Reshaping an antibody against a DAC domain-containing protein

The starting design is an antibody Fv that sits across a helix and neighbouring loops and strands of a DAC domain-containing protein from Gammaproteobacteria.

Target: MFLNVVIDKVNKGLPIGFTGLGIILIDEEIGSLPVSPLLSEIGFQSKLSDAKKIVDFLFSISNVTDERHDGFHIVSQKKGLSKISQYFSPTIPQDFNGTVFDVGARYRTAQYGSLYENVTSVIVVSQKGQISVAKDGCVELIVE

Starting design: VH: EVQLVESGGGLVKPGGSLKLSCAASGFSFSEKQMSWVRQTPEKRLEWVAMIYSSKSKKYYPDSVKGRFTISRDNAKNTLYLQMSSLRSEDTAMYYCARLNVLSKRNYWGQGTLVTVSA VL: DIQMTQSPASQSASLGESVTITCLASQTISDLLAWYQQKPGKSPQLLIYAADNLGDGVPSRFSGSGSGTKFSFKISSLQAEDFVSYYCQQQYLPNVTFGGGTKLEIK

Co-folded model of the target and the binder:
């Protein structure tokens, strides 16, 4: 189960300078998700399909010195790593006190993003290694 | 083909109890949040309970909080509503429903009638 | 709870006319709103999701619009089968409320 691989990775220790991580877990195809690339996708050709290799890779790029750390990454349960560094903008209510980098906004993004038909769940790993999972509109803290 | 089939409705006296069931098929029930919605004799639609796929998170409006309990058995694809301390204003058609306003996949059963009368 | 004020409660119209039904939310709900049709003796059936998206198999004479607090539902060129009841529904998680409903009656 992909979530267990993420949990195991955090439990073994976070990389120095870890920036957090957002993963959109889909069943097979991206479909009409509200995502757009933060970086040029020219030459991106990931064939990673093994859960441990995917998680190791995503943690390895989650550093302030790597421009790929930002946004959400899309993992297909059937096809593996599909996209990285996506701006994820599901429909959510406006936040009067929020900023682009507000932690509450990331969890609200995950909550409403998990309502899209092709999304199985959205996994959010904080800079400190807290793990939250949003599934069908419900956000649960899994690892404190 | 999605089906939601409610059962367990009937006539009950005020202060009584009743347990409703909803058999679900044709979709991934264990992964979906589910609701009970009632329609009063005046045709008003009223949400009365919701349960997330994690069985520990349940929500109710104040009108039924403390009297109604939603539960689910994911192995049997069945949703339940335990009603107690029933009042005449609880008289309604009770629907099992899958509600998601961001998706075209919204499902309703045909309903089961609950009548609370002396 | 978020209150949904639906108007009108009833409306008479003739075949081929257009009608508009309105729902007002007591607070902003973005586009987290659906519209349902209910025929006598049947459960509600989805027509519009996310304020303005047609459900599967829904005729194009039905449309929705709005965001925030004010939402409109329009039926163009009314057919005989359209003279039934309509409800809006919001889902600003975990809260769900419905509008009071609108019954369309043929003149």
């Amino acid at each position: 189960m992909f979530l267990n691989v993420v949990i195991d990775k955090v439990n073994k220790g976070l990389p120095i300078g870890f920036t957090g991580l957002g993963i959109i877990l889909i069943d097979e195809e991206i479909g009409s998700l509200p995502v757009s690339p933060l970086l040029s996708e020219i030459g991106f050709q990931s064939k990673l399909s093994d859960a441990k290799k995917i998680v190791d890779f995503l943690f390895s790029i989650s550093n302030v010195t790597d421009e790929r750390h930002d946004g959400f990454h899309i993992v297909s349960q059937k096809k593996g790593l599909s996209k990285i560094s996506q701006y994820f903008s599901p429909t959510i209510p406006q936040d009067f006190n929020g900023t682009v980098f507000d932690v509450g906004a990331r969890y609200r993004t995950a909550q409403y993003g998990s309502l899209y038909e092709n999304v199985t769940s959205v996994i959010v790993v904080s800079q400190k290694g807290q793990i939250s999972v949003a599934k069908d509109g419900c956000v649960e803290l899994i690892v404190e | 083909e999605v089906q939601l089939v409610e059962s367990g409705g009937g006539l009950v006296k005020p202060g009584g109890s009743l347990k409703l069931s909803c058999a679900a098929s044709g979709f991934s029930f264990s992964e979906k949040q589910m609701s009970w919605v009632r329609q009063t004799p005046e045709k008003r639609l009223e949400w009365v309970a919701m349960i997330y796929s994690s069985k520990s998170k349940k929500y109710y409006p104040d009108s039924v909080k403390g009297r109604f309990t939603i539960s689910r058995d994911n192995a049997k694809n069945t949703l339940y509503l335990q009603m107690s301390s029933l009042r005449s204003e609880d008289t309604a058609m009770y629907y099992c429903a899958r509600l998601n306003v961001l998706s075209k996949r919204n499902y309703w059963g045909q309903g089961t009638l609950v009548t609370v009368s002396a | 709870d978020i209150q949904m004020t639906q108007s009108p409660a009833s409306q008479s119209a003739s075949l081929g006319e257009s009608v508009t039904i309105t729902c007002l939310a007591s607070q902003t709900i973005s586009d987290l709103l659906a519209w349902y049709q209910q025929k006598p003796g049947k459960s509600p059936q989805l027509l519009i999701y996310a304020a303005d998206n047609l459900g599967d198999g829904v005729p194009s004479r039905f449309s929705g619009s709005g965001s925030g607090t004010k939402f409109s539902f329009k039926i163009s060129s009314l057919q005989a089968e359209d003279f039934v009841s309509y409800y809006c529904q919001q889902q600003y998680l975990p809260n769900v409320t419905f509008g009071g409903g609108t019954k369309l009656e043929i003149k």

Heavy and light chain residues carry the prefixes H: and L:, target residues carry none, and numbering runs sequentially along each chain. All structures and binding effects here are computed, not measured.

The heavy chain reaches the target's acidic loop residues D136 and E117, the helix residue L115, and the strand from C138 to E140. The light chain rests against P93, Y112 and L115. Each mutant is built from, and compared with, the current lead, initially this design.

What happens with H:R98Y and H:N100Q? Prediction: the mutant binds far worse and has no reliable pose. In CDR-H3, H:R98 forms a salt bridge with D136, while H:N100 hydrogen bonds to the L115 backbone. Tyrosine lacks the charge and glutamine moves the amide farther out, so either could be responsible.

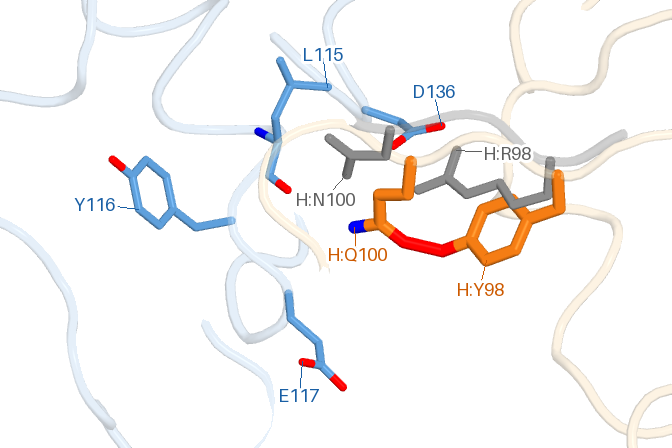
H:R98Y and H:N100Q are overlaid on the earlier pose near L115 and D136, with old side chains gray, new ones orange and target residues blue. Here and below, any dashes link polar atoms that lie close in one sampled model; some don't hold up in repeat predictions, and the text doesn't count them.

How do H:K57M, H:L102W, L:D31N and L:L32D fare together? Prediction: they underperform badly in silico, leaving the placement uncertain. In the lead, H:K57 bonds to the V139 backbone, H:L102 lies against L115, L:D31 grazes T91 and L:L32 meets Y112. A lost hydrogen bond donor, extra bulk and a charge in a hydrophobic contact are all plausible causes.

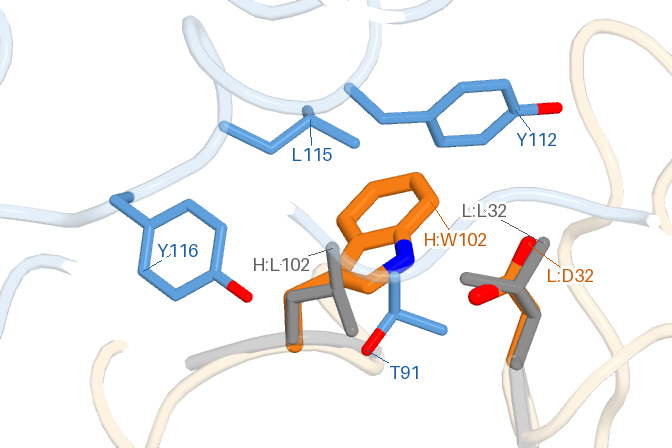
H:L102W and L:L32D are overlaid on the earlier pose beside Y112 and L115.

What about H:Y52S, H:S56V, H:K57F and L:L32R? Prediction: binding is much weaker, with no dependable arrangement. In CDR-H2, H:Y52 covers G137 and C138, which serine is probably too small to do, and H:S56 only brushes E140. Phenylalanine cannot supply the side-chain hydrogen bond of H:K57, and arginine puts a charge beside Y112. The effects cannot be separated.

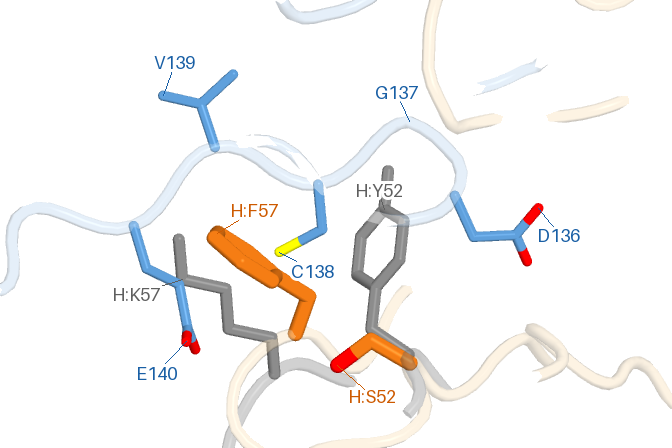
H:Y52S and H:K57F are overlaid on the earlier pose along G137, C138 and V139.

Next come H:Q33W, H:K57S, L:S30G and L:Y92N; what do they do? Prediction: this mutant binds far worse, and its position is unresolved. H:Q33 normally sits against D136, where tryptophan may be too large, and serine may fall short of the strand that H:K57 reaches. Both light chain replacements shrink residues touching P93. The starting design remains the lead.

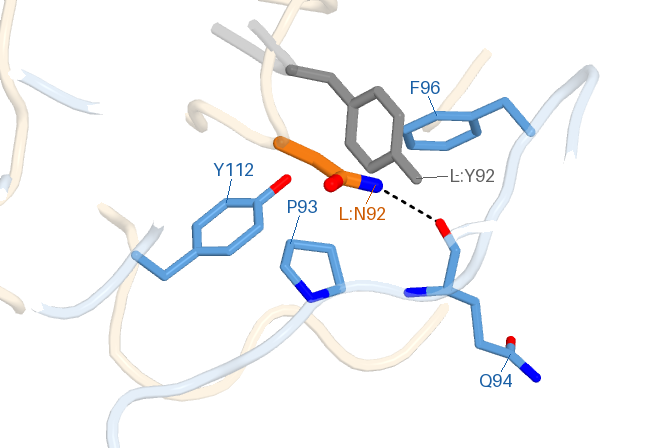
L:Y92N is shown with P93, Q94 and Y112.

What follows from H:Q33F and H:S54N? Prediction: the pair outperforms the starting design in silico and becomes the current lead. H:F33 in CDR-H1 keeps the packing and backbone hydrogen bond with D136, and H:N54 bonds to E140 as serine did. These unchanged contacts do not explain the gain, and neither replacement can be credited alone.

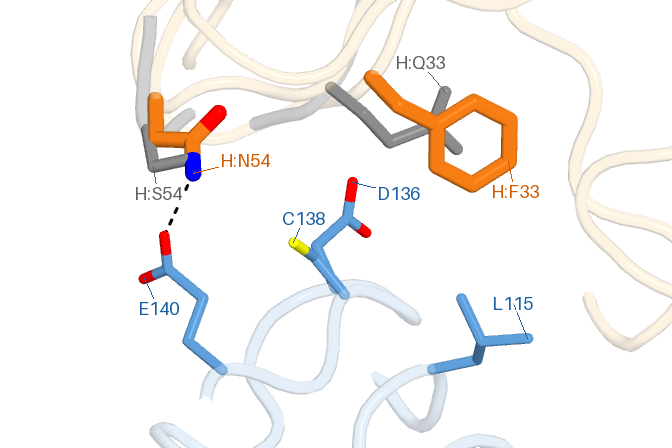
H:Q33F and H:S54N appear with L115, D136 and E140.

How does the new lead respond to H:F33E, H:N100I, L:S30Y and L:L32I? Prediction: binding falls sharply, and no credible pose emerges. Glutamate may repel D136, and isoleucine lacks the amide H:N100 offers L115. In CDR-L1, tyrosine could crowd the spot where L:S30 now bonds to the T91 backbone, while the residue facing Y112 changes shape.

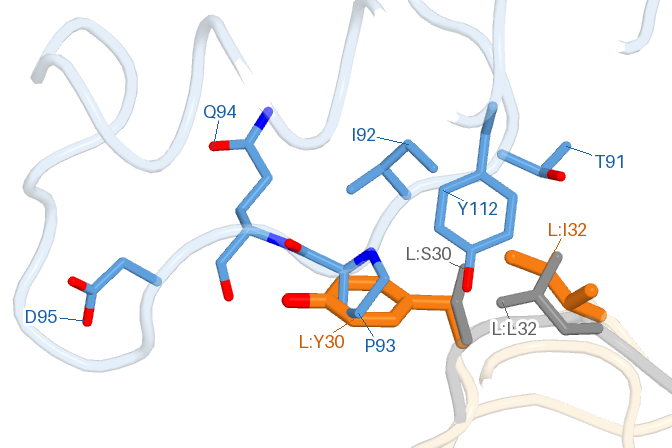
L:S30Y and L:L32I are overlaid on the earlier pose near T91, P93 and Y112.

What is the effect of H:K32Y with L:D31L? Prediction: the mutant underperforms by a wide margin and cannot be placed with confidence. H:K32 makes only glancing contact with D136, but its charge may complement that acid. L:D31 hydrogen bonds to T91 in the lead, which a leucine side chain cannot do. Either loss might matter.

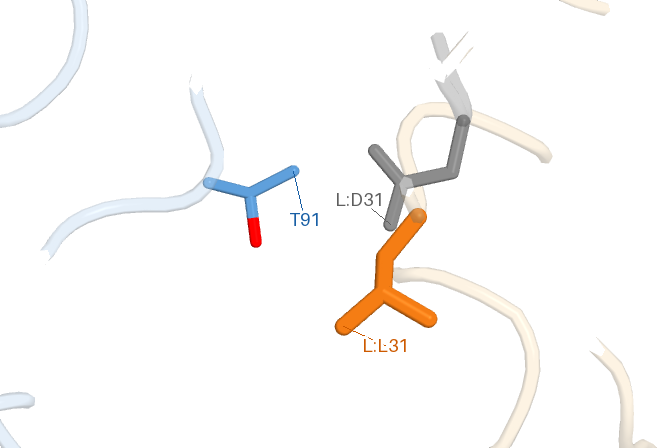
L:D31L is shown next to T91.

What do L:S30G and L:Y92N do as a pair? Prediction: binding is about the same, so the lead stays. Glycine gives up the bond to the T91 backbone. In CDR-L3, asparagine trades tyrosine's contacts with P93 and R108 for a hydrogen bond to Y112. This tolerance suggests that H:Q33W or H:K57S caused the earlier setback involving this pair, although the background has since changed.

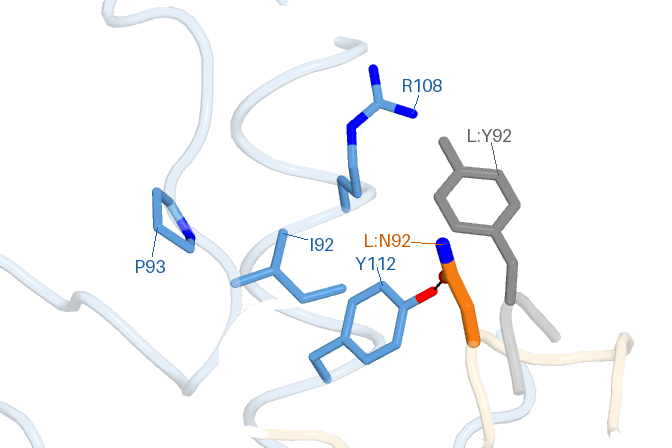
L:Y92N is shown among P93, R108 and Y112.

How about H:N54E, L:S30D, L:L32T and L:Y92R? Prediction: the combination binds much worse, without a trustworthy pose. Glutamate replaces a hydrogen bond partner of E140, and arginine replaces one of R108, so both may bring like charges together. Aspartate also adds charge by the T91 backbone, and threonine offers Y112 less hydrophobic surface.

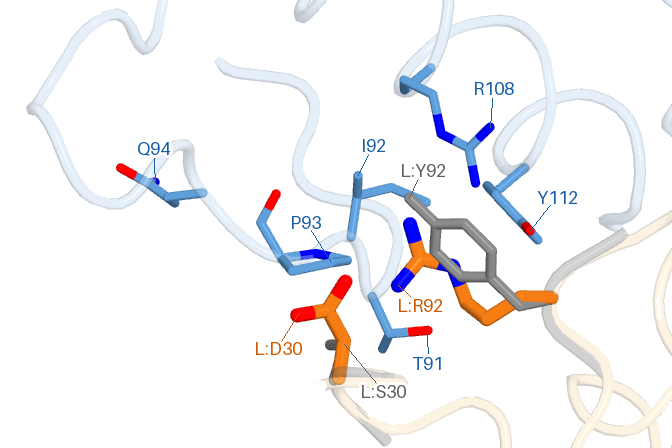
L:S30D and L:Y92R are overlaid on the earlier pose near T91, P93 and R108.

What comes of H:Y52M and H:N54Y? Prediction: a large drop in binding, with the orientation left in doubt. Methionine removes the flat ring lying over G137 and C138, while tyrosine puts a bulky ring where a small polar residue meets E140. Either could spoil the fit of CDR-H2.

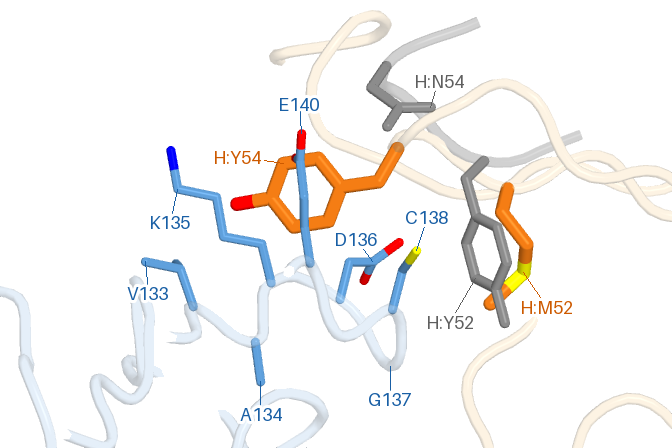
H:Y52M and H:N54Y are shown by G137, C138 and E140.

Where do H:R98L and L:L93F leave the design? Prediction: it underperforms heavily in silico and finds no settled pose. Leucine cannot form the salt bridge to D136, and phenylalanine may crowd Y112, against which L:L93 fits. Both mutants lacking H:R98 fare badly, which suggests its charge matters, though each carries another replacement.

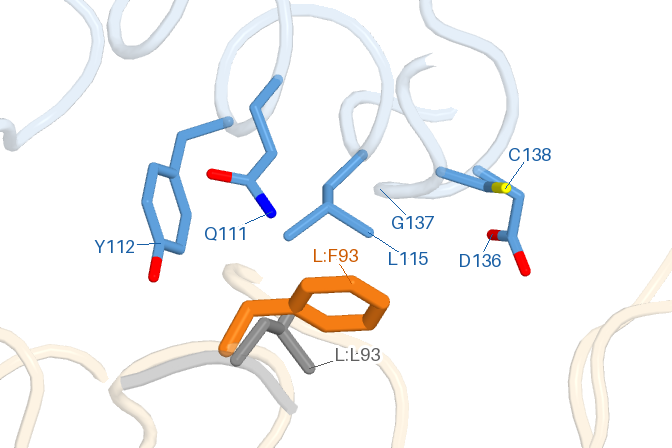
L:L93F is overlaid on the earlier pose beside Q111, Y112 and L115.

What does L:Y92T do alone? Prediction: the mutant binds better and takes over as the current lead. Threonine still lies against P93 but loses tyrosine's packing and hydrogen bond with R108. Those R108 contacts therefore seem dispensable. A compact side chain touching P93 may suit this site, though the contacts do not show why it helps.

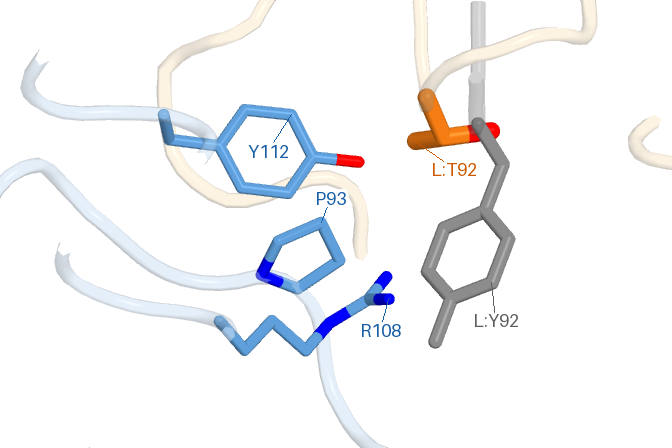
L:Y92T appears with P93, R108 and Y112.

What happens on adding L:S30G and L:P94Q? Prediction: this mutant outperforms the lead, and both replacements are carried forward. Glycine loses serine's bonds to the T91 and I92 backbone. Glutamine skims D95, N97 and T99, where proline had no lasting contact. Elsewhere, H:F33 gains contact with L115, H:L102 forms a backbone hydrogen bond with E117, H:N54 shifts from E140 to C138, and H:K57 leaves C138. More flexible loops may let the Fv resettle, but neither replacement is isolated.

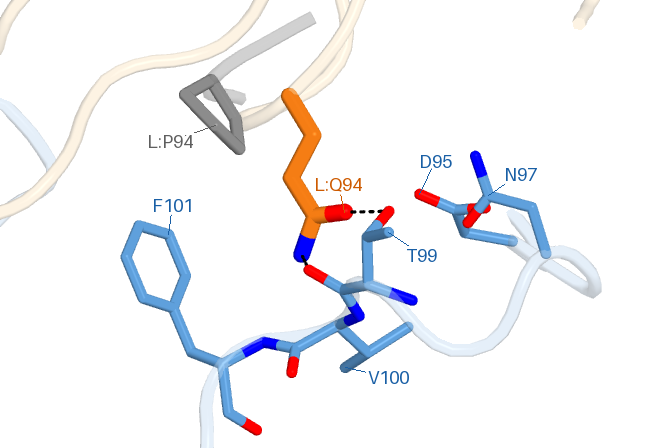
L:P94Q is shown near D95, N97 and T99.

How does H:N100E fare by itself? Prediction: it binds far worse, with no convincing placement. Asparagine can donate a hydrogen bond to the L115 backbone, whereas glutamate is longer, cannot donate, and brings negative charge toward an acidic surface. With the glutamine and isoleucine mutants also faring poorly, this position appears to need a short amide.

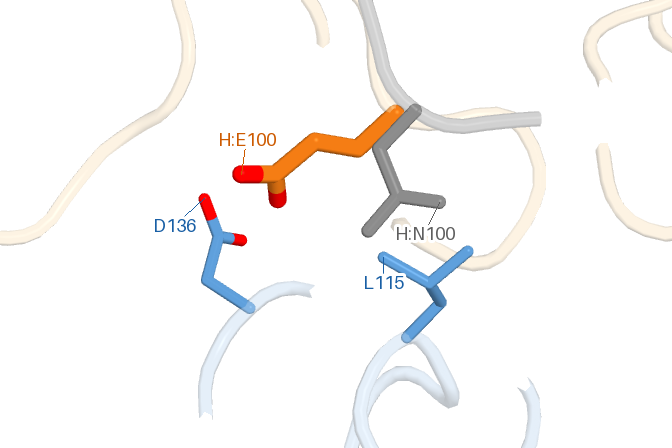
H:N100E is overlaid on the earlier pose near L115 and D136.

What results from H:K104R, L:N53K, L:Q91M and L:L93V? Prediction: the mutant binds better and becomes the lead. H:R104 keeps lysine's contacts with E117 and adds a salt bridge. L:M91 reaches L115, where glutamine had no stable contact. L:V93 retains Q111 and Y112 but releases G137, and L:K53, like asparagine, hardly meets S32. H:K57 also regains C138 and V139, while H:N54 leaves C138 and H:S103 stops packing against E117. The added charge pairing and hydrophobic contact are plausible contributors, but the credit cannot be divided.

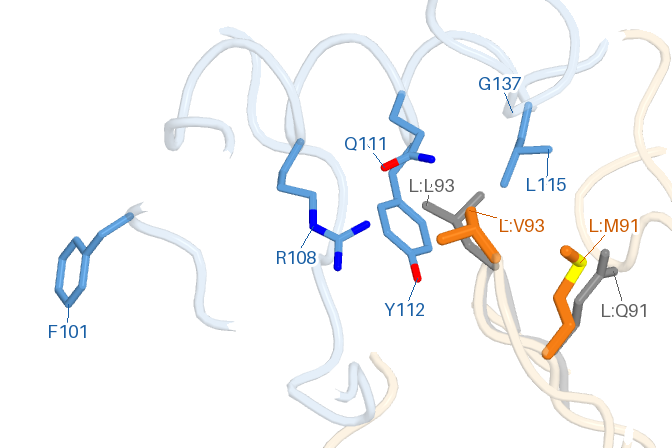
L:Q91M and L:L93V are shown with Q111, Y112 and L115.

This mutant is the best overall, and is predicted to bind far better than the start, with a confidently modelled interface. It carries H:Q33F, H:S54N, H:K104R, L:S30G, L:N53K, L:Q91M, L:Y92T, L:L93V and L:P94Q.

Final design: VH: EVQLVESGGGLVKPGGSLKLSCAASGFSFSEKFMSWVRQTPEKRLEWVAMIYSNKSKKYYPDSVKGRFTISRDNAKNTLYLQMSSLRSEDTAMYYCARLNVLSRRNYWGQGTLVTVSA VL: DIQMTQSPASQSASLGESVTITCLASQTIGDLLAWYQQKPGKSPQLLIYAADKLGDGVPSRFSGSGSGTKFSFKISSLQAEDFVSYYCQQMTVQNVTFGGGTKLEIK

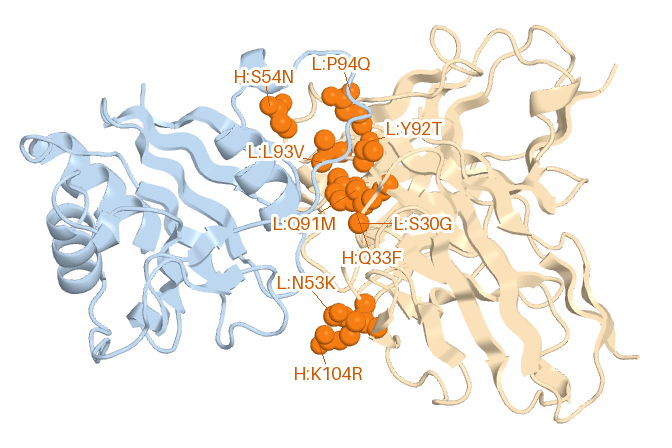
The whole final complex shows the target in pale blue and the binder in pale orange, with side chains that differ from the start as orange spheres.

For this target, the predictions favor positive charge facing the acidic loops: H:R98 at D136, and H:R104 and H:R105 at E117. They favor a short amide at H:N100 for the L115 backbone, with hydrophobic H:L102 and L:M91 against L115. Aromatic H:F33 and H:Y52 cover D136 to C138, and the long donor H:K57 reaches the V139 backbone. Around P93 and Y112, modest, uncharged side chains do well, as in L:L32, L:T92 and L:V93.

The predictions argue most directly against glutamate at H:N100. Less certainly, since the replacements come in groups, they discourage removing H:R98, H:Y52 or H:K57, placing acids beside D136 or E140, and putting charge or extra bulk against Y112 and L115.